User: The target is a phage gp6-like head-tail connector protein from the Rhizobium/Agrobacterium group: MASVSLAEAKAHLRVDYPEDDAYVSTLINAAEGYISEIGVPTDKLASPPVKHAALLLVGHWFAFREAAAEKPPQAIAFGVDALVQPFREVSF

The starting binder is a nanobody: QVQLVESGGGLVQAGASLRLSCAASGSILSYKFPIMGWYRQAPGKQRELVAAINVGSGDTNYADSVKGRFTISRDRAKNMVYLQMNSLKPEDTAVYYCNFMHVREGTLYHSWGQGTQVTVSS

In silico complex, binder last:
Amino acid sequence: MASVSLAEAKAHLRVDYPEDDAYVSTLINAAEGYISEIGVPTDKLASPPVKHAALLLVGHWFAFREAAAEKPPQAIAFGVDALVQPFREVSF
Amino acid sequence: QVQLVESGGGLVQAGASLRLSCAASGSILSYKFPIMGWYRQAPGKQRELVAAINVGSGDTNYADSVKGRFTISRDRAKNMVYLQMNSLKPEDTAVYYCNFMHVREGTLYHSWGQGTQVTVSS
């Protein structure tokens, strides 16, 4: 279940062609899965800050899609953590 | 480490069907949201995503060029992912690679199989 739409992700990526739609959709799935794994419940995935965190991840991964594993820059990692922190249910 | 072994490729005529299989081994079950899929690469072209499946949820994504003709599925008990390819066209000729995608600490990781050749003659 994807709370970020393909259209939203494509707008964030500034992609106006359809050839990467399946890949972008797959990245959305990966981003929302990761956010869930770090403690955000499914019913909070549609929250605007959580959606933005997913978009930050998709943006980074799309830019480096052919590279070996590439760590997000600290600004992206910090932004994702800050955006999802209020919604996490994991013990601190 | 996840290891991937593809099978099921071959030479077929246009309009025929093939079923590709991918066996995953190792620690795939330690991931909450493992995504597996099939990519293909024709000579002189970039590798492209054909189909992906979230092994946990069953959610799928397909390239537009294969929608309605290809179906990705999984067998969670056997750690298998399948690509049923119907109504094959010469344009589907490529090496098909199984892929495992997962995220750890915000980093996206890929594991690749060795590839299996699919050749579609007219």
């Amino acid at each position: 279940m994807a709370s970020v739409s393909l259209a939203e992700a494509k707008a964030h990526l500034r992609v106006d062609y359809p050839e990467d739609d399946a890949y972008v959709s797959t990245l959305i799935n990966a981003a929302e899965g990761y956010i869930s794994e770090i403690g955000v419940p499914t019913d909070k995935l549609a929250s605007p800050p959580v959606k933005h965190a997913a978009l930050l991840l998709v943006g980074h991964w799309f830019a480096f899609r052919e590279a070996a594993a590439e760590k997000p820059p600290q600004a992206i990692a910090f932004g994702v953590d800050a955006l999802v922190q209020p919604f996490r249910e994991v013990s601190f | 480490q996840v290891q991937l072994v593809e099978s099921g490729g071959g030479l077929v005529q246009a309009g025929a069907s093939l079923r590709l299989s991918c066996a995953a081994s190792g620690s795939i079950l330690s991931y909450k949201f493992p995504i597996m899929g099939w990519y293909r690469q024709a000579p002189g072209k970039q590798r492209e995503l054909v189909a992906a499946i979230n092994v946990g949820s069953g959610d799928t994504n397909y390239a537009d060029s294969v929608k309605g003709r290809f179906t990705i599925s999984r067998d969670r008990a056997k750690n298998m992912v399948y690509l049923q390819m119907n109504s094959l066209k010469p344009e589907d000729t490529a090496v098909y690679y199984c892929n495992f995608m997962h995220v750890r600490e915000g980093t996206l990781y890929h594991s690749w199989g060795q590839g299996t050749q699919v050749t579609v003659s007219s």

Where does it sit?

Expert: Mainly along the target's helical stretch from A22 to E37, with its CDR3 loop reaching target Y34 and W61. Numbering runs sequentially along each chain, not by an antibody scheme. All structures and binding effects here are computed predictions, not measurements.

User: Is predicted binding lower or higher after the binder mutations F33N/T107P?

Expert: Lower, so the starting design remains the parent. In CDR1, F33 lies against target G33, S36 and E37, whereas N33 makes a backbone hydrogen bond to E37. In CDR3, T107 only grazes the target, while proline rests on target P72 and P73. Proline also restricts the backbone, but either mutation could be responsible.

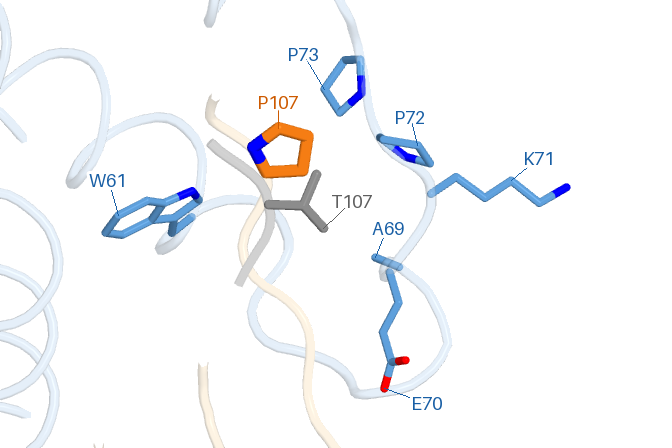
T107P near target W61 and A69 to P73, with the old side chain gray, the new one orange and target residues blue. Dashes in these pictures mark polar contacts in a single prediction; the description keeps to bonds found in a majority of the models.

User: Tighter or looser binding after F33N alone?

Expert: Tighter, as modelled, and this mutant becomes the parent. Asparagine gives up the ring's broader contact but sits against target G33 and hydrogen-bonds to its backbone, which glycine leaves accessible. This points to T107P as the liability in the previous pair.

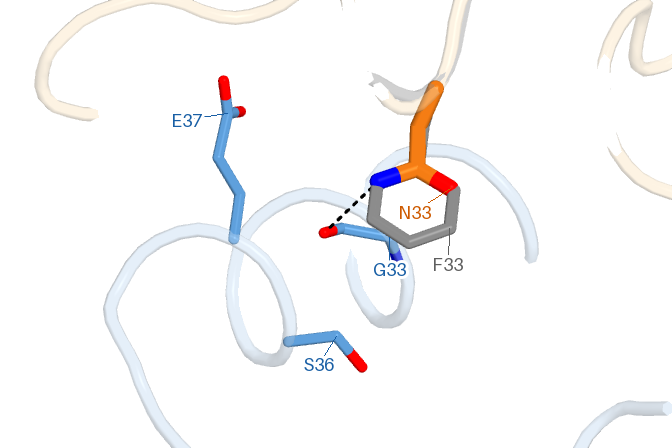
F33N beside target G33, S36 and E37.

User: Which better describes K32H/Y109Q: a stronger binder than the parent, or a weaker one?

Expert: A weaker one, by prediction. Histidine in CDR1 still touches target E37 but largely lacks lysine's positive charge. In CDR3, Y109 leans on target A69, while glutamine finds no lasting contact. Either loss could matter.

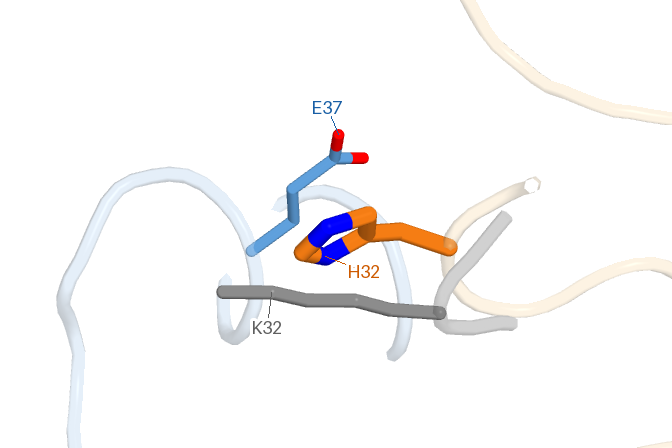
K32H beside target E37.

User: Is K32R/G106M deleterious to binding?

Expert: No, it is predicted to be advantageous, and both mutations are kept. R32 preserves the positive charge against target E37. In CDR3, G106 offers only backbone hydrogen bonds to target Y34 and W61. Methionine retains the bond to W61 and settles among target Y34, L57, P72, A77 and V80. Filling that largely hydrophobic patch is a plausible benefit, though this pair doesn't isolate it.

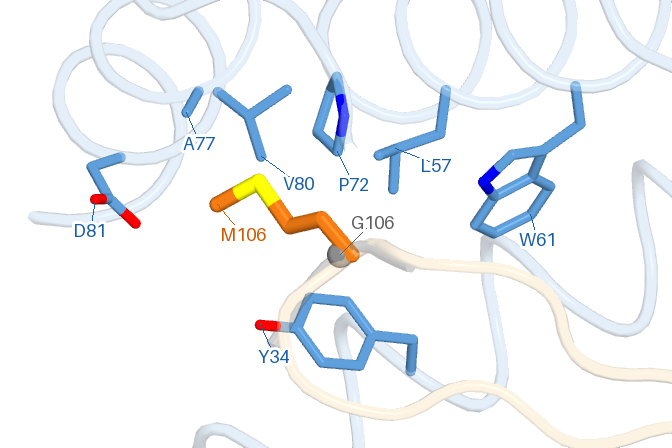
G106M among target Y34, L57, W61, P72, A77, V80 and D81.

User: Does M106G/T107I strengthen binding?

Expert: No, computed binding gets weaker. Isoleucine extends position 107's contact from target A69 to E70 and K71, but glycine surrenders all of methionine's packing. Regaining the backbone bond to target Y34 apparently doesn't compensate.

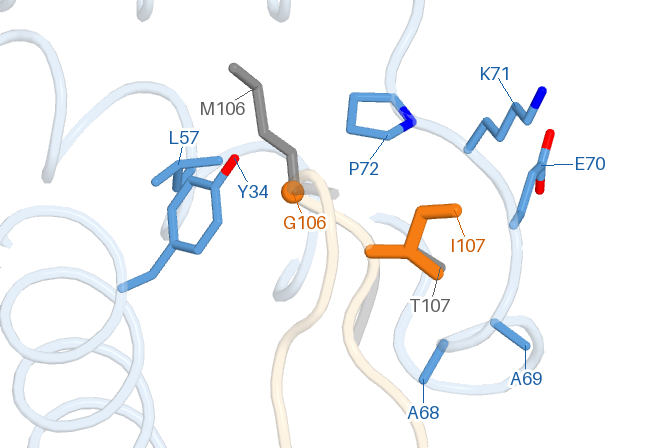
M106G/T107I with target Y34, L57 and A68 to P72.

User: Would you expect N54V/H110Q to loosen the binder's hold?

Expert: No, it is expected to tighten it, making this the new parent. In CDR2, valine loses N54's hydrogen bond to target N29 but stays against that residue. H110 skims target Y23, and glutamine has no steady partner. Meanwhile, binder N61 gains a hydrogen bond to target N29, and binder V103 meets target A30. The benefit may come from this resettling, and neither mutation can take sole credit.

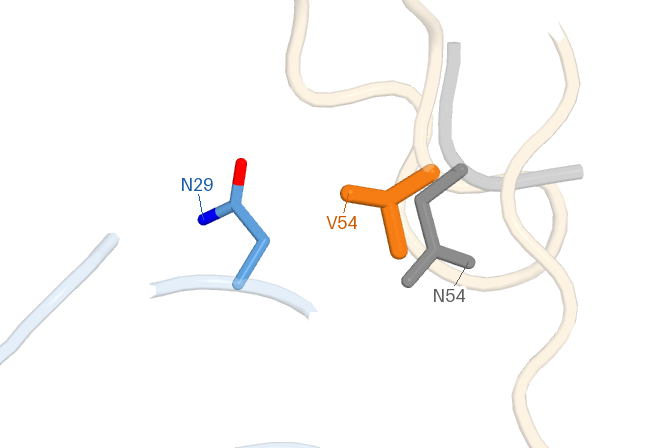
N54V beside target N29.

User: Is binding lower or higher after T107I alone?

Expert: Neither; the prediction is essentially the same, so T107 stays. Isoleucine again reaches beyond target A69 to E70 and K71. Those charged loop residues may offer a hydrophobic side chain little reward.

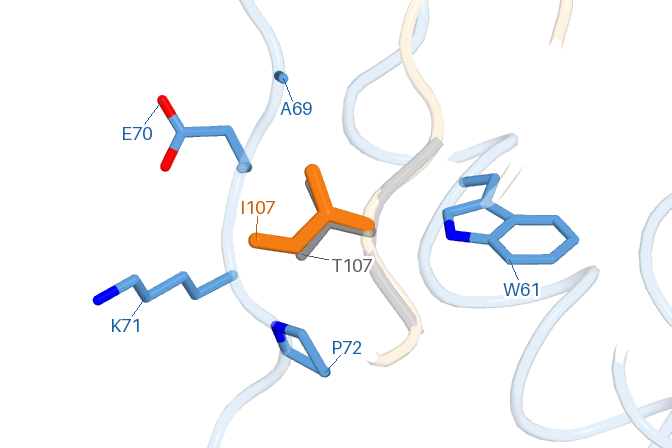
T107I near target W61 and A69 to P72.

User: Tighter or looser after V103W?

Expert: Far looser, in the prediction. This CDR3 valine fits against target A30, Y34 and W61. Tryptophan loses W61 and spreads to target G33 and E37, hydrogen-bonding to the latter. Binder N33 loses both its packing and its hydrogen bond at G33, suggesting that the large ring crowds it out.

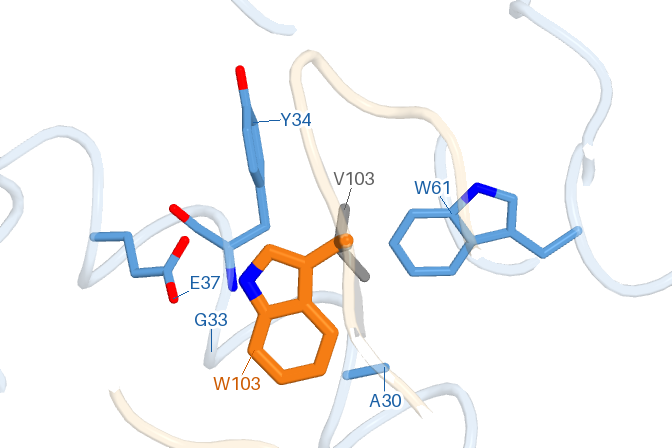
V103W among target A30, G33, Y34, E37 and W61.

User: On the current parent, does M106G/T107I make a stronger binder or a weaker one?

Expert: A weaker one, as computed. Again the packing on target Y34, L57, P72, A77 and V80 disappears while isoleucine adds loop contacts. Since T107I alone is neutral on this parent, the decline can be traced to removing methionine.

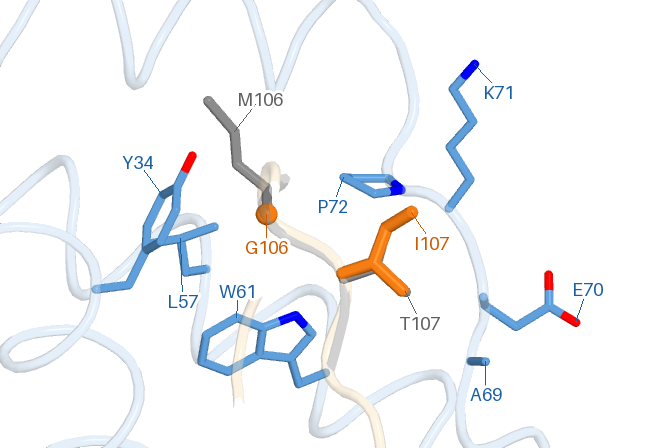
M106G/T107I with target Y34, L57, W61 and A69 to P72.

User: Is R32K/L108H deleterious?

Expert: Yes, it is predicted to be. Lysine still meets target E37, and histidine in CDR3 still meets target W61, but binder V103 loses target A30. Polar histidine may suit the tryptophan surface less well than leucine, although a cost from R32K can't be excluded.

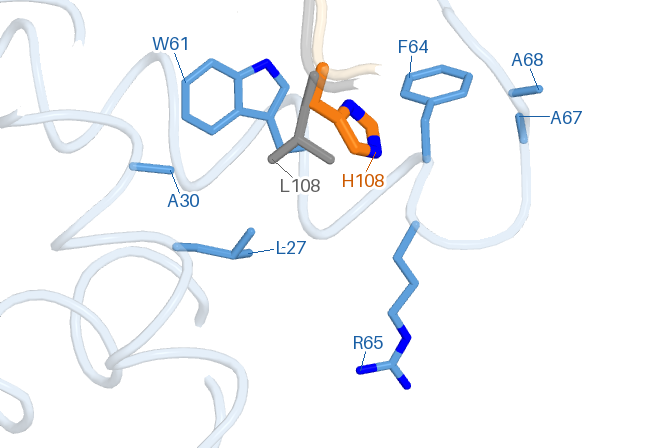
L108H near target L27, A30, W61, F64 and R65.

User: Does E105A/L108Y strengthen binding?

Expert: No, modelled binding weakens. CDR3 position 105 only brushes target Y34 and P72 with either side chain. Tyrosine keeps leucine's contact with target W61, adding L27 and a backbone-to-backbone hydrogen bond with A69. Target A30 now touches binder M101 instead of V103, so the larger ring may be shifting CDR3.

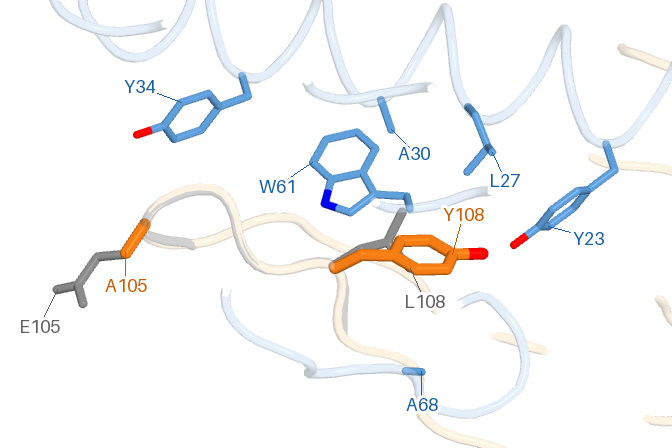
E105A/L108Y with target Y23, L27, A30, Y34, W61 and A68.

User: Would you expect N33R/L108E to loosen the hold?

Expert: Yes, the predicted hold loosens greatly. Arginine keeps the packing and hydrogen bond at target G33, and glutamate still touches target W61. However, binder N61 loses its bond to target N29, and binder V103 leaves target A30. A charge against W61 could be costly, as could arginine's bulk at position 33.

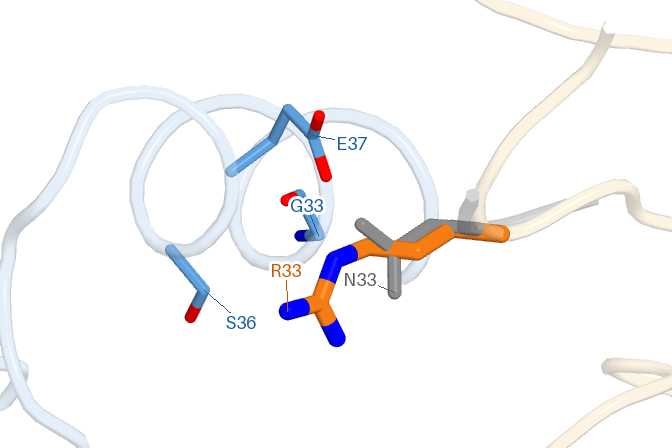
N33R beside target G33, S36 and E37.

User: Is binding lower or higher after I35R?

Expert: Lower, by prediction. In CDR1, I35 lies across target T26, N29 and A30. Arginine gives up T26 and hydrogen-bonds to N29, including its backbone. New contacts appear at target A22 and Y23, but binder N33 loses target G33, and binder A52 loses target T26. The long side chain seems to gain its bonds at the expense of its neighbours' fit.

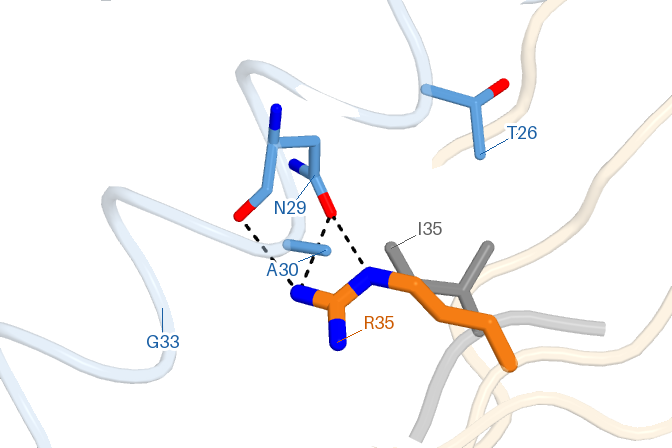
I35R near target T26, N29, A30 and G33.

User: Tighter or looser after N61F?

Expert: Neither, really, as modelled, so N61 stays. This CDR2 asparagine touches target A22 and S25 and hydrogen-bonds to T26 and N29. Phenylalanine covers A22, S25 and N29 without those bonds. Binder A52 loses target T26, while binder D64 is no longer near the like-charged target D21. Gains and losses may cancel.

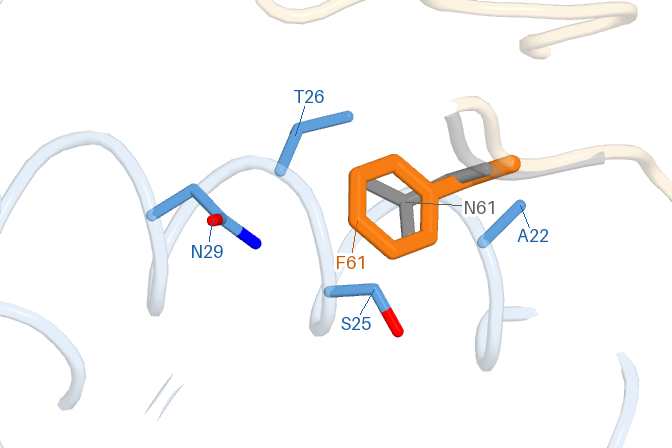
N61F near target A22, S25, T26 and N29.

User: Is E105W/T107Y a stronger binder than the parent, or a weaker one?

Expert: A weaker one, according to the prediction. Tryptophan, like the glutamate it replaces, hardly reaches target Y34. Tyrosine extends position 107's contact from target A69 through P72. A mostly unpartnered tryptophan or a bulky ring against that loop might be costly, but the contacts don't settle it.

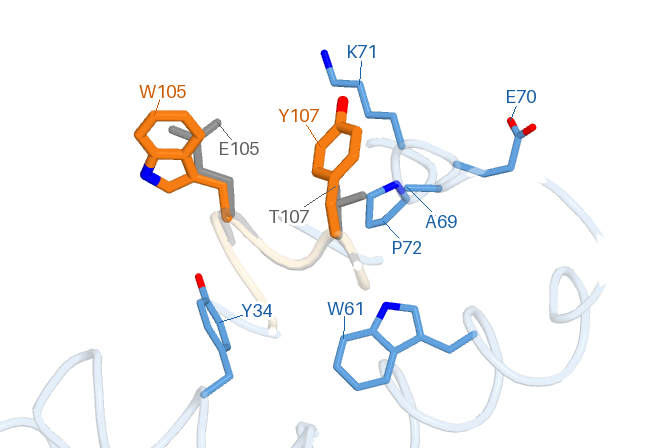
E105W/T107Y with target Y34, W61 and A69 to P72.

User: Is E105N deleterious?

Expert: No, it is predicted to be neutral, and the parent keeps E105. Both side chains only graze target Y34 and P72, so the negative charge here appears to matter little.

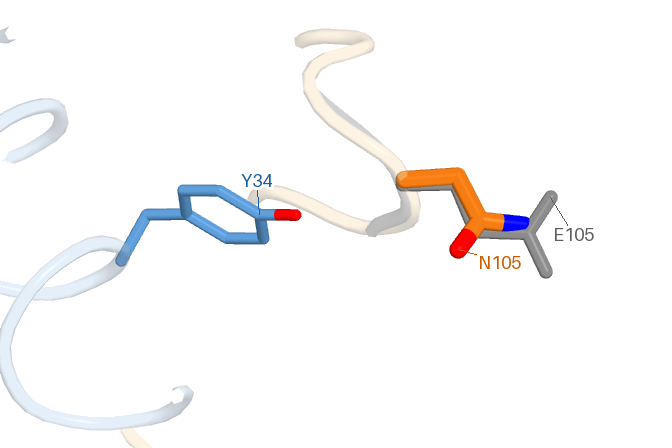
E105N beside target Y34.

User: Does V103I strengthen binding?

Expert: No, computed binding stays about the same, and V103 remains. Isoleucine touches the same target residues, A30, Y34 and W61. The position seems to have room for an extra carbon, though not for tryptophan.

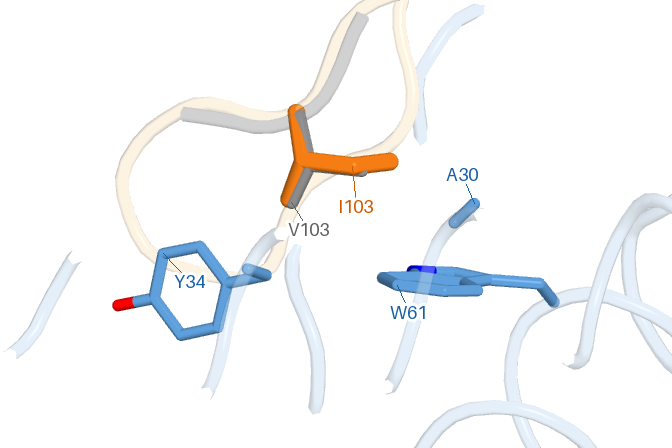
V103I among target A30, Y34 and W61.

User: Would you expect N33H/L108Y to loosen the hold?

Expert: Yes, the predicted loss is large. Histidine keeps asparagine's interactions with target G33 and also touches E37. Tyrosine retains target W61, adds L27, and hydrogen-bonds to Y23 and the A69 backbone. Yet binder V103 loses target A30, as in every mutant that replaces L108. Two larger residues may disturb the fit, but the contacts don't explain the size of the drop.

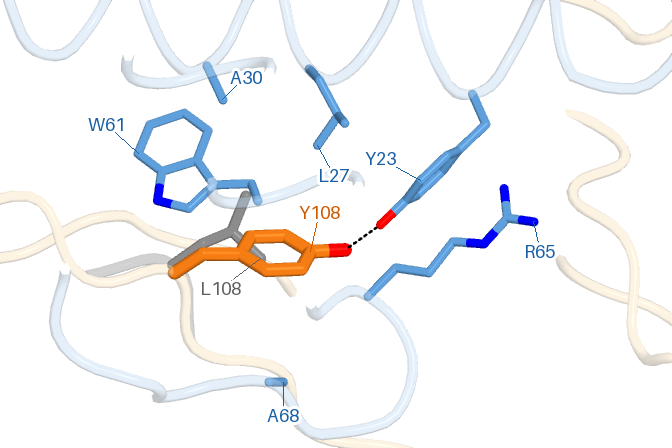
L108Y near target Y23, L27, A30, W61, R65 and A68.

User: Which design comes out best overall?

Expert: The one carrying K32R/F33N/N54V/G106M/H110Q. It is predicted to bind far better than the start, with a confidently modelled interface.

Its sequence is: QVQLVESGGGLVQAGASLRLSCAASGSILSYRNPIMGWYRQAPGKQRELVAAIVVGSGDTNYADSVKGRFTISRDRAKNMVYLQMNSLKPEDTAVYYCNFMHVREMTLYQSWGQGTQVTVSS

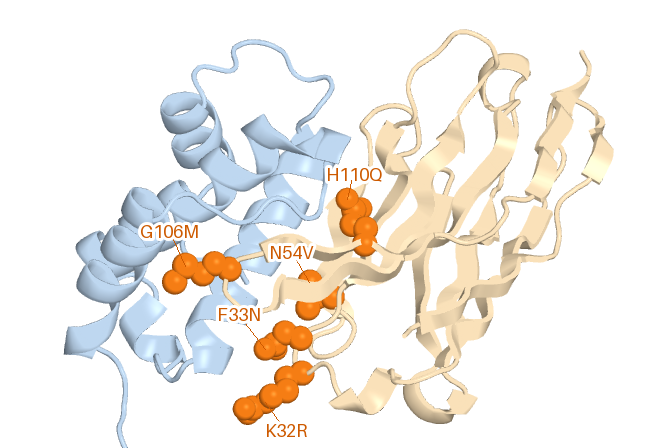
The final complex, with the target pale blue, the binder pale orange and the side chains that differ from the start as orange spheres.

User: What does this target want from a binder?

Expert: The predictions favor hydrophobic CDR3 side chains sized to fit. Methionine at 106 covers the patch formed by target Y34, L57, P72, A77 and V80, and valine or isoleucine at 103 suits target A30, Y34 and W61. Leucine at 108, against target W61, also looks worth keeping, though it is only ever replaced alongside another mutation.

Along the helix, they favor a small polar asparagine at binder position 33, bonded to the backbone of target G33, and isoleucine at 35, across target T26, N29 and A30. The best design also sets R32 against target E37 and V54 against target N29, though neither benefit is isolated. Binder position 61 accepts asparagine or phenylalanine, and E105N and T107I make little difference.

They disfavor glycine at 106, tryptophan at 103, arginine at 35 and proline at 107. Extra contacts alone are a poor guide: several bulkier mutants add some while other binder residues lose theirs, and predicted binding falls.